The starting design was a minibinder of 88 residues, with two helices joined by a short loop, laid against the largely helical small ribosomal subunit protein bS20 from Acidobacteriota. What follows describes structures and binding as predicted by computation, with nothing measured in an assay.

Target sequence: MATIKGTKRQARKHHRQSLERRMRNKSVRTRVRRQMRAMRVAIADGNAEQVKALLPATLSVIDVGWRKGVLHRNTASRYKSRMAKQAQAVISGKEA

Starting binder sequence: MEEEGEGEGGEERRRRKRRELREFLREMSRLNDEYVREDMELHREWYEGPLEEAEEIERKLDEVEDKIDYVMYLMDVYSDLYLFLIRQ

Structure prediction before any mutation:
Amino acid sequence: MATIKGTKRQARKHHRQSLERRMRNKSVRTRVRRQMRAMRVAIADGNAEQVKALLPATLSVIDVGWRKGVLHRNTASRYKSRMAKQAQAVISGKEA
Amino acid sequence: MEEEGEGEGGEERRRRKRRELREFLREMSRLNDEYVREDMELHREWYEGPLEEAEEIERKLDEVEDKIDYVMYLMDVYSDLYLFLIRQ
């Protein structure tokens, strides 16, 4: 019974910390998606100027997503590889 | 010769609780792995699919990532309990 009291208090601490982490994670995920969507639209439009302007920030936000644990390594690696190839094709005028 | 039945019953009960908790943590880890695989596939579909379908994939991503967050929360709580028990 005394152990149950200690465990209950510990569970409340973990619950609060979990809620705070989930809120931070959702914020980071929203940032990543918004930035990546803007980049995807620019690539689809063939807008070389916009693609060139957005690329550094988009690669950075993908790295932030990986470092914060929001994107798994394989996902982040695929995003960066695919996006860099598509961006280069638009910037150079080559077909993707 | 008077024996404290709570001593032997208590130790056996403690061993059973530790085993059950270990099994629960293994199951949560297995479930998390399944959600993580689903999440990675949804991310691939989101990027490679048509922009018109992105919103639907994003809803699925939100759902599975919420499940991952919850399972990770459960693993945090019960792994702390498990570590406390094995230090007894």
């Amino acid at each position: 019974m005394a152990t149950i009291k200690g465990t209950k208090r510990q569970a409340r601490k973990h619950h609060r910390q979990s809620l705070e982490r989930r809120m931070r994670n959702k914020s980071v995920r929203t940032r990543v998606r918004r930035q990546m969507r803007a980049m995807r639209v620019a690539i689809a439009d063939g807008n070389a100027e916009q693609v060139k302007a957005l690329l550094p920030a988009t690669l950075s936000v993908i790295d932030v997503g990986w470092r914060k644990g929001v994107l798994h390594r394989n996902t982040a690696s695929r995003y960066k590889s695919r996006m860099a190839k598509q961006a280069q094709a638009v910037i150079s005028g080559k077909e993707a | 010769m008077e024996e404290e039945g709570e001593g032997e019953g208590g130790e056996e009960r403690r061993r059973r609780k530790r085993r059950e908790l270990r099994e629960f943590l293994r199951e949560m880890s297995r479930l998390n792995d399944e959600y993580v695989r689903e999440d990675m596939e949804l991310h691939r579909e989101w990027y490679e699919g048509p922009l018109e379908e992105a919103e639907e994939i994003e809803r699925k991503l939100d759902e599975v990532e919420d499940k991952i967050d919850y399972v990770m929360y459960l693993m945090d709580v019960y792994s702390d309990l498990y570590l406390f028990l094995i230090r007894q």

Near the end of the binder's first helix, His43, Trp46 and Tyr47 met a target patch that included Met36, Arg40, Tyr79 and Met83. The second helix ran along a basic stretch of the target, pairing its acidic side chains with arginines and a lysine. Each candidate was made from the parent, meaning the best design so far, and compared with it. All changes were in the binder.

The first candidate had glutamate in place of both Met40 and Tyr47, and it was predicted to bind far worse. Met40 had rested on the target's His72. Tyr47 had packed against the target's Met36, Arg40, Tyr79, Arg82 and Met83 and hydrogen-bonded to its Gln86. A short, charged side chain is probably a poor substitute for a ring there, but no reliable placement of the candidate emerged to show which change mattered.

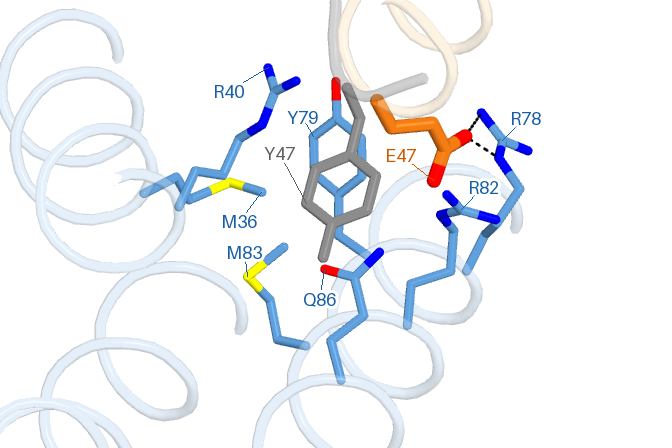
Glutamate in place of Tyr47 near the target's Met36, Arg40, Tyr79 and Met83, with the old side chain gray, the new one orange and target residues blue. Here and below, any dashes link polar atoms that lie close in one sampled model; only those that persist from model to model count as bonds in the text.

Leucine in place of Trp46, with glutamate in place of Tyr47, also gave far worse predicted binding. Both rings had lain against the target's Met36 and Arg40. Removing them together took away much nonpolar surface, which may explain why the binder found no definite position.

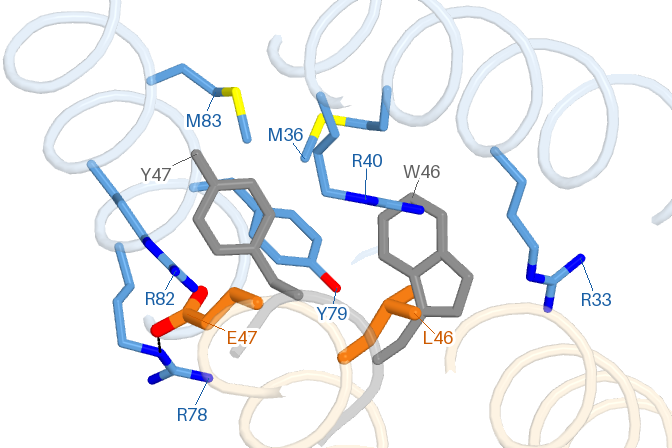
Leucine in place of Trp46 and glutamate in place of Tyr47, with the target's Met36, Arg40, Tyr79 and Arg82.

Next came tryptophan in place of Asp39, valine in place of Ala54, and asparagine in place of both Asp66 and Asp80. This candidate was predicted to bind far worse, and its placement was uncertain. Asp66 had formed a salt bridge, a pairing of opposite charges, with the target's Lys26, and Asp80 had hydrogen-bonded to its His14. Asparagine keeps aspartate's shape but drops its charge, a plausible cost against a basic surface. The other two positions had made little or no contact.

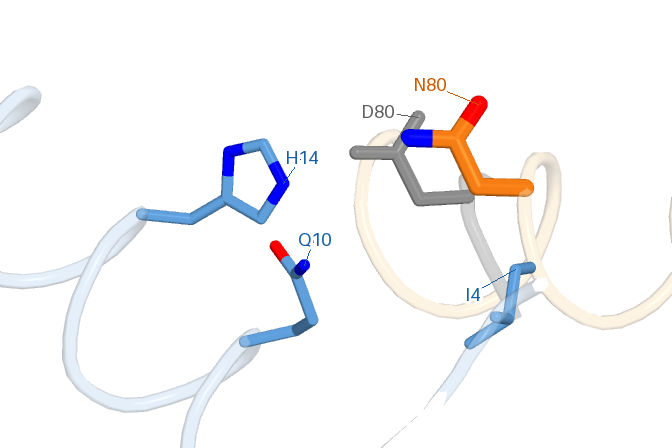
Asparagine in place of Asp80, beside the target's Ile4, Gln10 and His14.

With alanine in place of Pro50 and glycine in place of Asp76, the binder was expected to bind far worse. It had no dependable binding position. Glycine could not keep Asp76's salt bridge to the target's Arg21, and it tends to destabilize helices. Pro50 had only grazed the target's Arg40, though its rigid ring may have shaped the binder's loop.

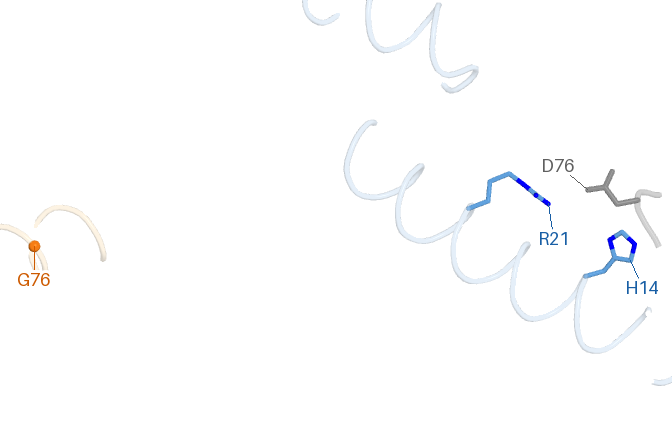
Glycine in place of Asp76, overlaid on the parent's pose, with the target's His14 and Arg21.

Arginine in place of both Glu58 and Leu81 produced a candidate predicted to bind far worse. Glu58 had packed on the target's Arg33 and paired with its Arg37, while Leu81 had only brushed its Thr7. The complex was too uncertain to interpret, but a positive charge at position 58 would be expected to repel those arginines.

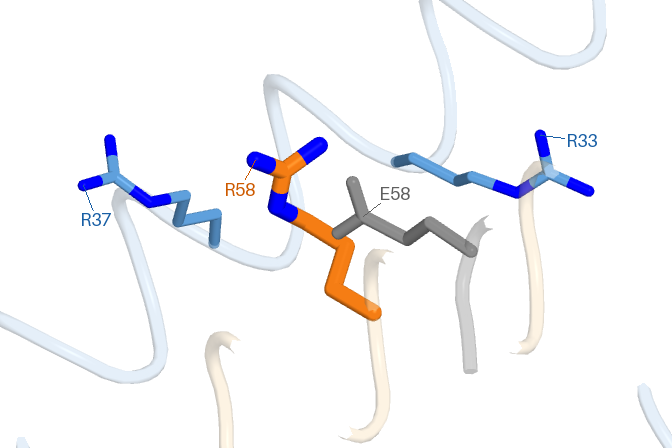
Arginine in place of Glu58, with the target's Arg33 and Arg37.

Another candidate combined threonine in place of Asp39, leucine in place of Pro50, phenylalanine in place of Leu61 and tyrosine in place of Asp69. Its predicted binding was far worse, with no clear docking arrangement. Of these residues only Asp69 had made firm contacts, packing on the target's Arg22 and pairing with its Arg29. The contacts do not reveal which change was responsible.

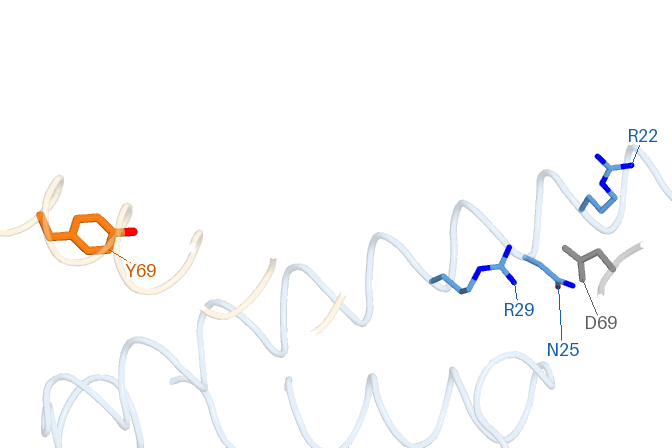
Tyrosine in place of Asp69, overlaid on the parent's pose, near the target's Arg22, Asn25 and Arg29.

Isoleucine in place of Pro50 and methionine in place of Glu58 were together predicted to make binding far worse. Again the binder could not be placed with confidence. Methionine could not replace the salt bridge to the target's Arg37, and the loop had lost its proline, so either change might have contributed.

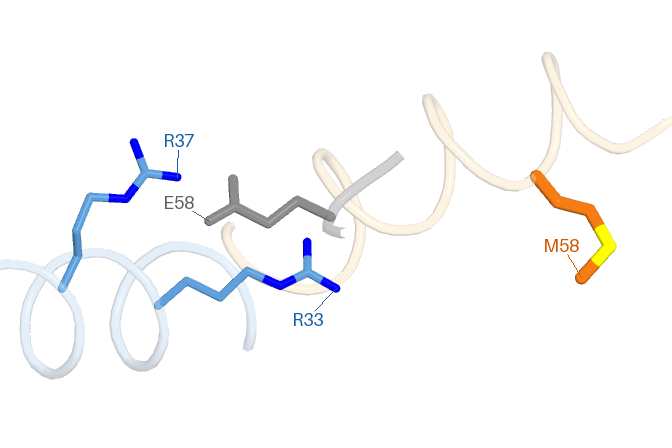
Methionine in place of Glu58, overlaid on the parent's pose, beside the target's Arg33 and Arg37.

The next candidate carried arginine in place of Leu31, leucine in place of Trp46, threonine in place of Tyr47 and phenylalanine in place of Tyr70. It too was predicted to bind far worse, and it yielded no trustworthy complex. Leu31 and Tyr70 had lacked steady target contacts, so the likelier cause was the loss of both rings beside the target's Met36 and Arg40.

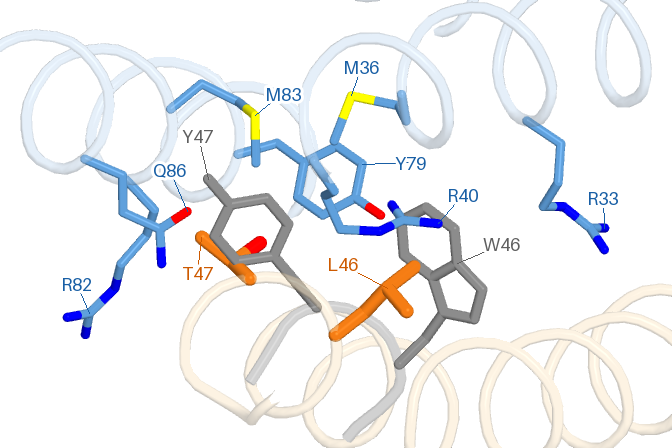
Leucine in place of Trp46 and threonine in place of Tyr47, with the target's Met36, Arg40, Tyr79 and Met83.

Glutamate in place of both His43 and Tyr47 left the binder predicted to bind worse. Glu43 still hydrogen-bonded to the target's Tyr79 but lost histidine's packing. Glu47 paired with the target's Arg78 and Arg82, giving up its Met36, Arg40 and Met83. The binder also shifted, and its Val36 and Met40 left the target's His72. The new salt bridges apparently did not make up for the lost packing.

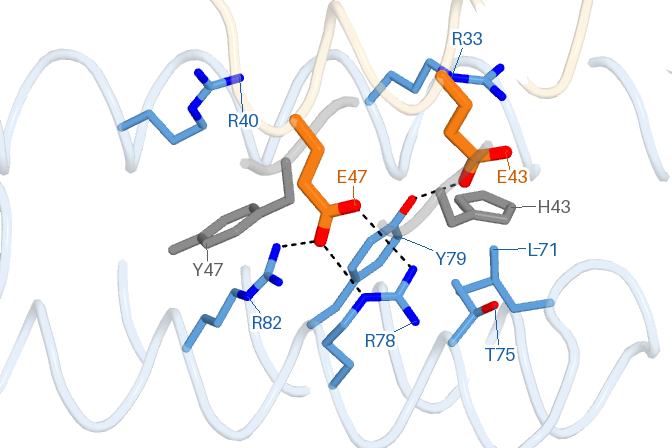
Glutamate in place of His43 and Tyr47, with the target's Thr75, Arg78, Tyr79 and Arg82.

Tryptophan in place of Tyr47, with glutamate in place of Asp66, gave a candidate predicted to bind better. The larger ring kept most of tyrosine's packing and the hydrogen bond to the target's Gln86, and it reached the target's Met39 and Ile43. Glu66 paired with the target's Arg22 instead of its Lys26. Fuller coverage of a nonpolar patch is a reasonable explanation, though the new salt bridge may share the credit. This candidate became the parent.

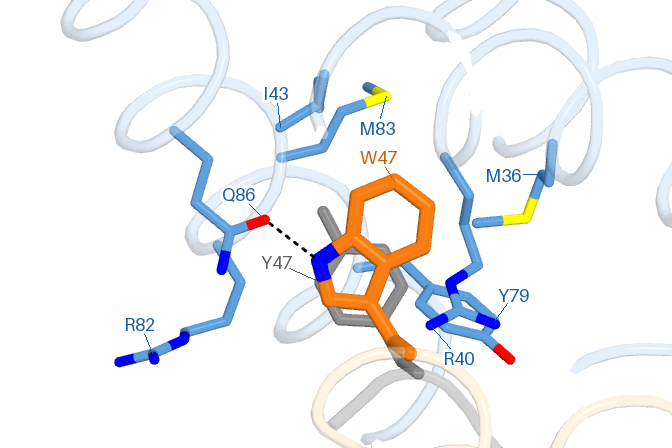
Tryptophan in place of Tyr47, among the target's Met36, Arg40, Ile43, Tyr79, Met83 and Gln86.

Leucine in place of both Ala54 and Asp80, tryptophan in place of Asp69 and asparagine in place of Leu83 followed, and the result was predicted to bind better. Leu54 lay against the target's Arg37 and Arg40, where alanine had hardly reached. Arginine has a nonpolar stem behind its charged tip, so it can support such packing. Trp69 gave up the salt bridge to the target's Arg29, but packed on its Leu19 and Arg22 and hydrogen-bonded to the backbone of its Ser18. Leu80 traded a hydrogen bond for broader packing on the target's Gln10, Ala11 and His14. Position 83 remained without steady contact. The added packing probably helped, and all four changes were carried forward.

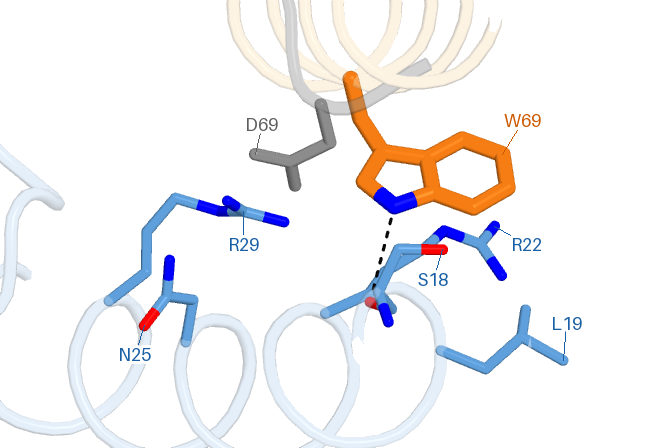
Tryptophan in place of Asp69, beside the target's Ser18, Leu19, Arg22 and Arg29.

With lysine in place of Arg44 and alanine in place of Glu65, the binder was predicted to bind better. Arg44 had held its positive charge close to the target's Arg78. Lysine, although also positive, kept the packing without that close approach, which may have eased repulsion. Ala65 lost the salt bridge to the target's Arg29, so that pairing seemed dispensable here. Both changes passed into the new parent.

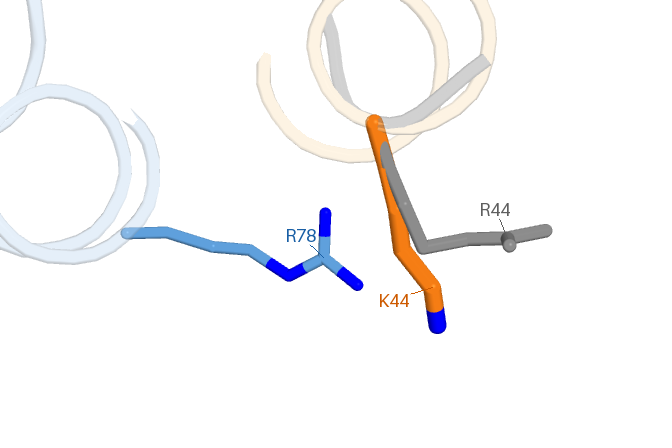
Lysine in place of Arg44, next to the target's Arg78.

Glutamate in place of both Trp47 and Leu54, isoleucine in place of Tyr73 and tyrosine in place of Phe84 made a candidate predicted to bind far worse. Glu47 paired with the target's Arg78 and Arg82 but abandoned its Met36, Ile43 and Met83. Glu54 exchanged packing for salt bridges with the target's Arg37 and Arg40. Ile73 touched the target's Ser18 rather than its His15, and Tyr84 kept only Ile4 of the target residues that phenylalanine had covered. Once more, charge pairing seemed a poor exchange for packing.

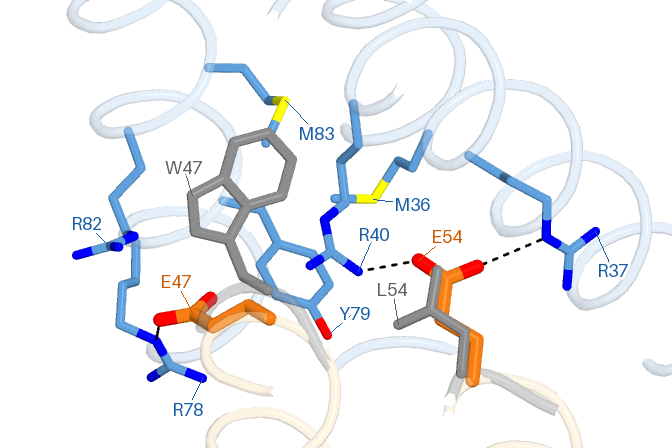
Glutamate in place of Trp47 and Leu54, with the target's Met36, Arg37, Arg40, Arg78 and Arg82.

For glutamine in place of Asp62 and histidine in place of Leu80, the prediction was far worse binding. No convincing arrangement of the complex was found. Neutral glutamine could not reproduce Asp62's salt bridges to the target's Arg29 and Arg33, and polar histidine may have suited the surface around the target's Ala11 less well than leucine.

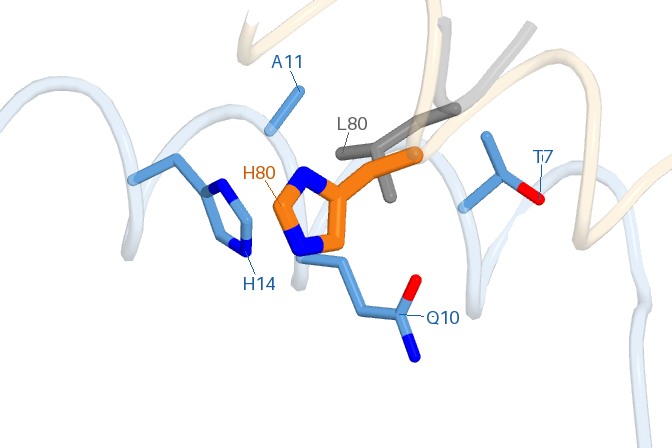
Histidine in place of Leu80, overlaid on the parent's pose, near the target's Gln10, Ala11 and His14.

A further candidate had methionine in place of Trp47, aspartate in place of Trp69, leucine in place of Asn83 and tyrosine in place of Phe84. It was predicted to bind worse. Met47 still packed on the target's Tyr79, Arg82 and Met83 but no longer reached its Met36, Arg40, Ile43 or Gln86. Asp69 and Tyr84 only skimmed the target, and Leu83 made no steady contact. Thinner packing at several sites probably added up.

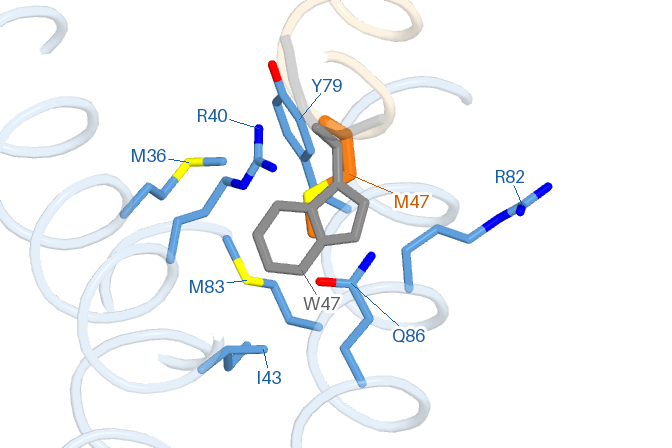
Methionine in place of Trp47, with the target's Met36, Arg40, Ile43, Tyr79 and Met83.

Leucine in place of Trp46, with tyrosine in place of Ala65, was predicted to bind far worse than the parent. Leu46 touched the target's Arg33 and Met36 but lost the ring's packing on its Arg37, Arg40 and Tyr79. Tyr65 gained packing and hydrogen bonds around the target's Arg22 and Lys26, yet the binder's His43, Lys44 and Trp47 each lost contact with part of the target. Either change could have unsettled the first helix's fit.

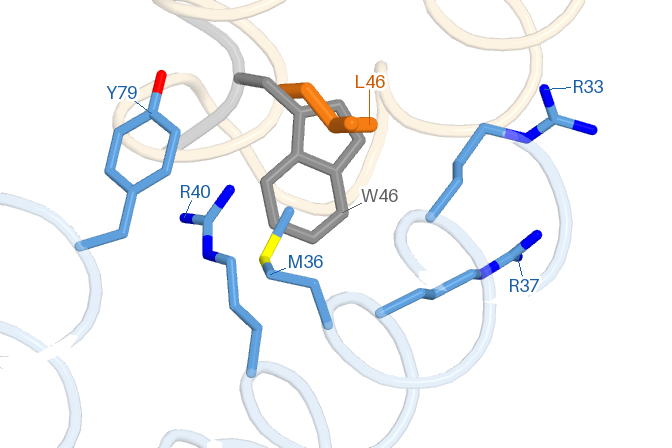
Leucine in place of Trp46, among the target's Arg33, Met36, Arg37, Arg40 and Tyr79.

Given leucine in place of Lys44 and methionine in place of Glu66, the binder was expected to bind worse. Leu44 still packed on the target's Arg78, while Met66 touched its Arg22 without the former salt bridge. The binder's Glu48 and Asp62 also lost their pairings with the target's Arg78 and Arg29, respectively. Weaker charge matching may explain the decline.

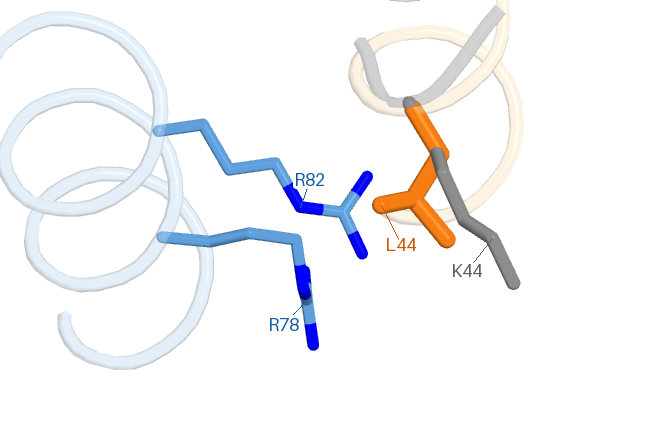
Leucine in place of Lys44, beside the target's Arg78 and Arg82.

Glutamine in place of Glu55 and valine in place of Leu80 left predicted binding about the same, and the parent was kept. Glu55 had been only marginally in contact with the target's Arg37, and glutamine had no steady partner. Val80 lost the target's Ala11 but retained its Gln10 and His14, suggesting that a smaller nonpolar side chain could serve.

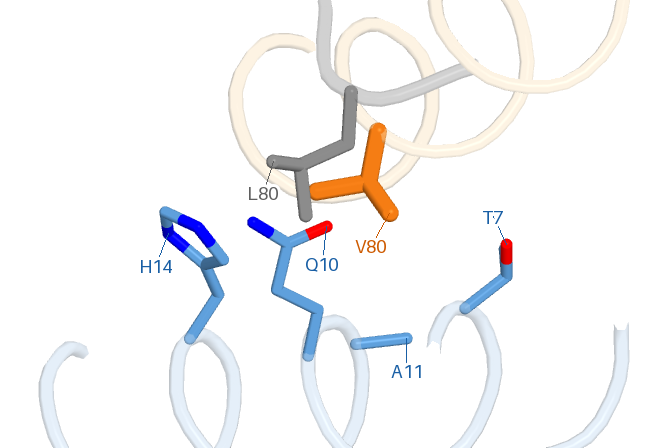
Valine in place of Leu80, with the target's Gln10, Ala11 and His14.

Tyrosine in place of Glu58 and isoleucine in place of Leu61 gave far worse predicted binding. The candidate's position on the target was unresolved. Leu61 had scarcely met the target's Arg33, whereas Glu58 had paired with its Arg37. Losing that charge would fit the results for arginine and methionine at position 58, although none was tried alone.

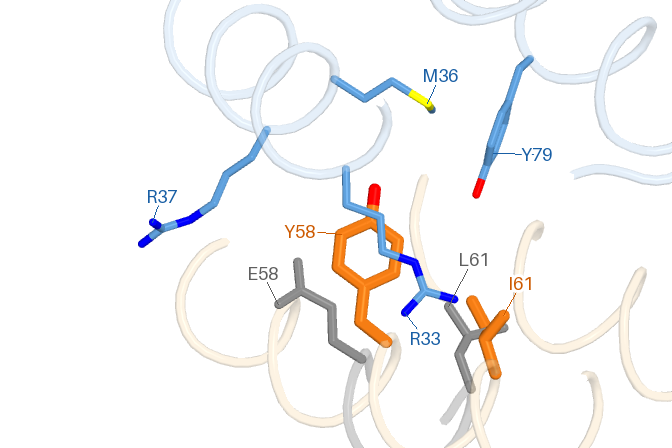
Tyrosine in place of Glu58 and isoleucine in place of Leu61, near the target's Arg33, Met36 and Arg37.

The best design overall was the candidate that introduced Lys44 and Ala65, having inherited Trp47, Leu54, Glu66, Trp69, Leu80 and Asn83. It was predicted to bind far better than the starting design, and its interface was modelled with confidence.

Final binder sequence: MEEEGEGEGGEERRRRKRRELREFLREMSRLNDEYVREDMELHKEWWEGPLEELEEIERKLDEVAEKIWYVMYLMDVYSLLYNFLIRQ

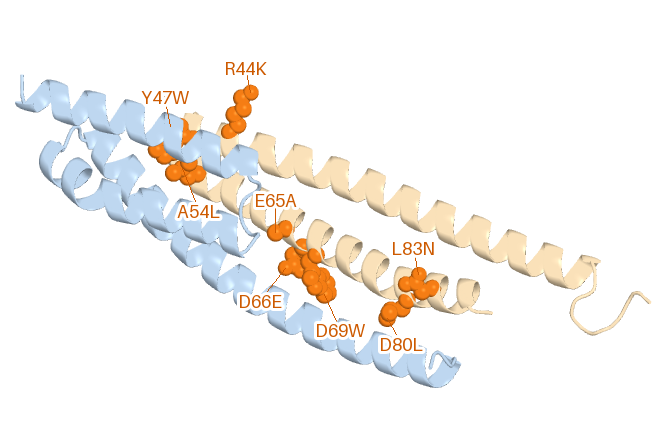
The whole final complex, with the target pale blue, the binder pale orange and side chains that differ from the start shown as orange spheres.

Because the changes came in groups, the lessons rest on patterns across candidates. The predictions favored large aromatic rings at binder positions 46 and 47, ideally tryptophan at both, covering the target's patch around Met36, Arg40, Tyr79 and Met83, with the binder's His43 alongside. On the second helix, they favored leucine at 54 against the target's Arg37 and Arg40, tryptophan at 69 against its Leu19 and Arg22, and leucine or valine at 80 beside its His14. The binder's Phe84 covered the start of the target chain.

Between these packing sites, the predictions favored acidic side chains at binder positions 58, 62 and 66, facing the target's arginines, and lysine at 44 beside its Arg78. They argued against shrinking the rings at 46 and 47, removing or reversing the charge at 58 and, less directly, replacing the loop's Pro50. Although this target was rich in positive charge, candidates that traded the ring at 47 for glutamate were consistently predicted to bind worse, even when new salt bridges formed.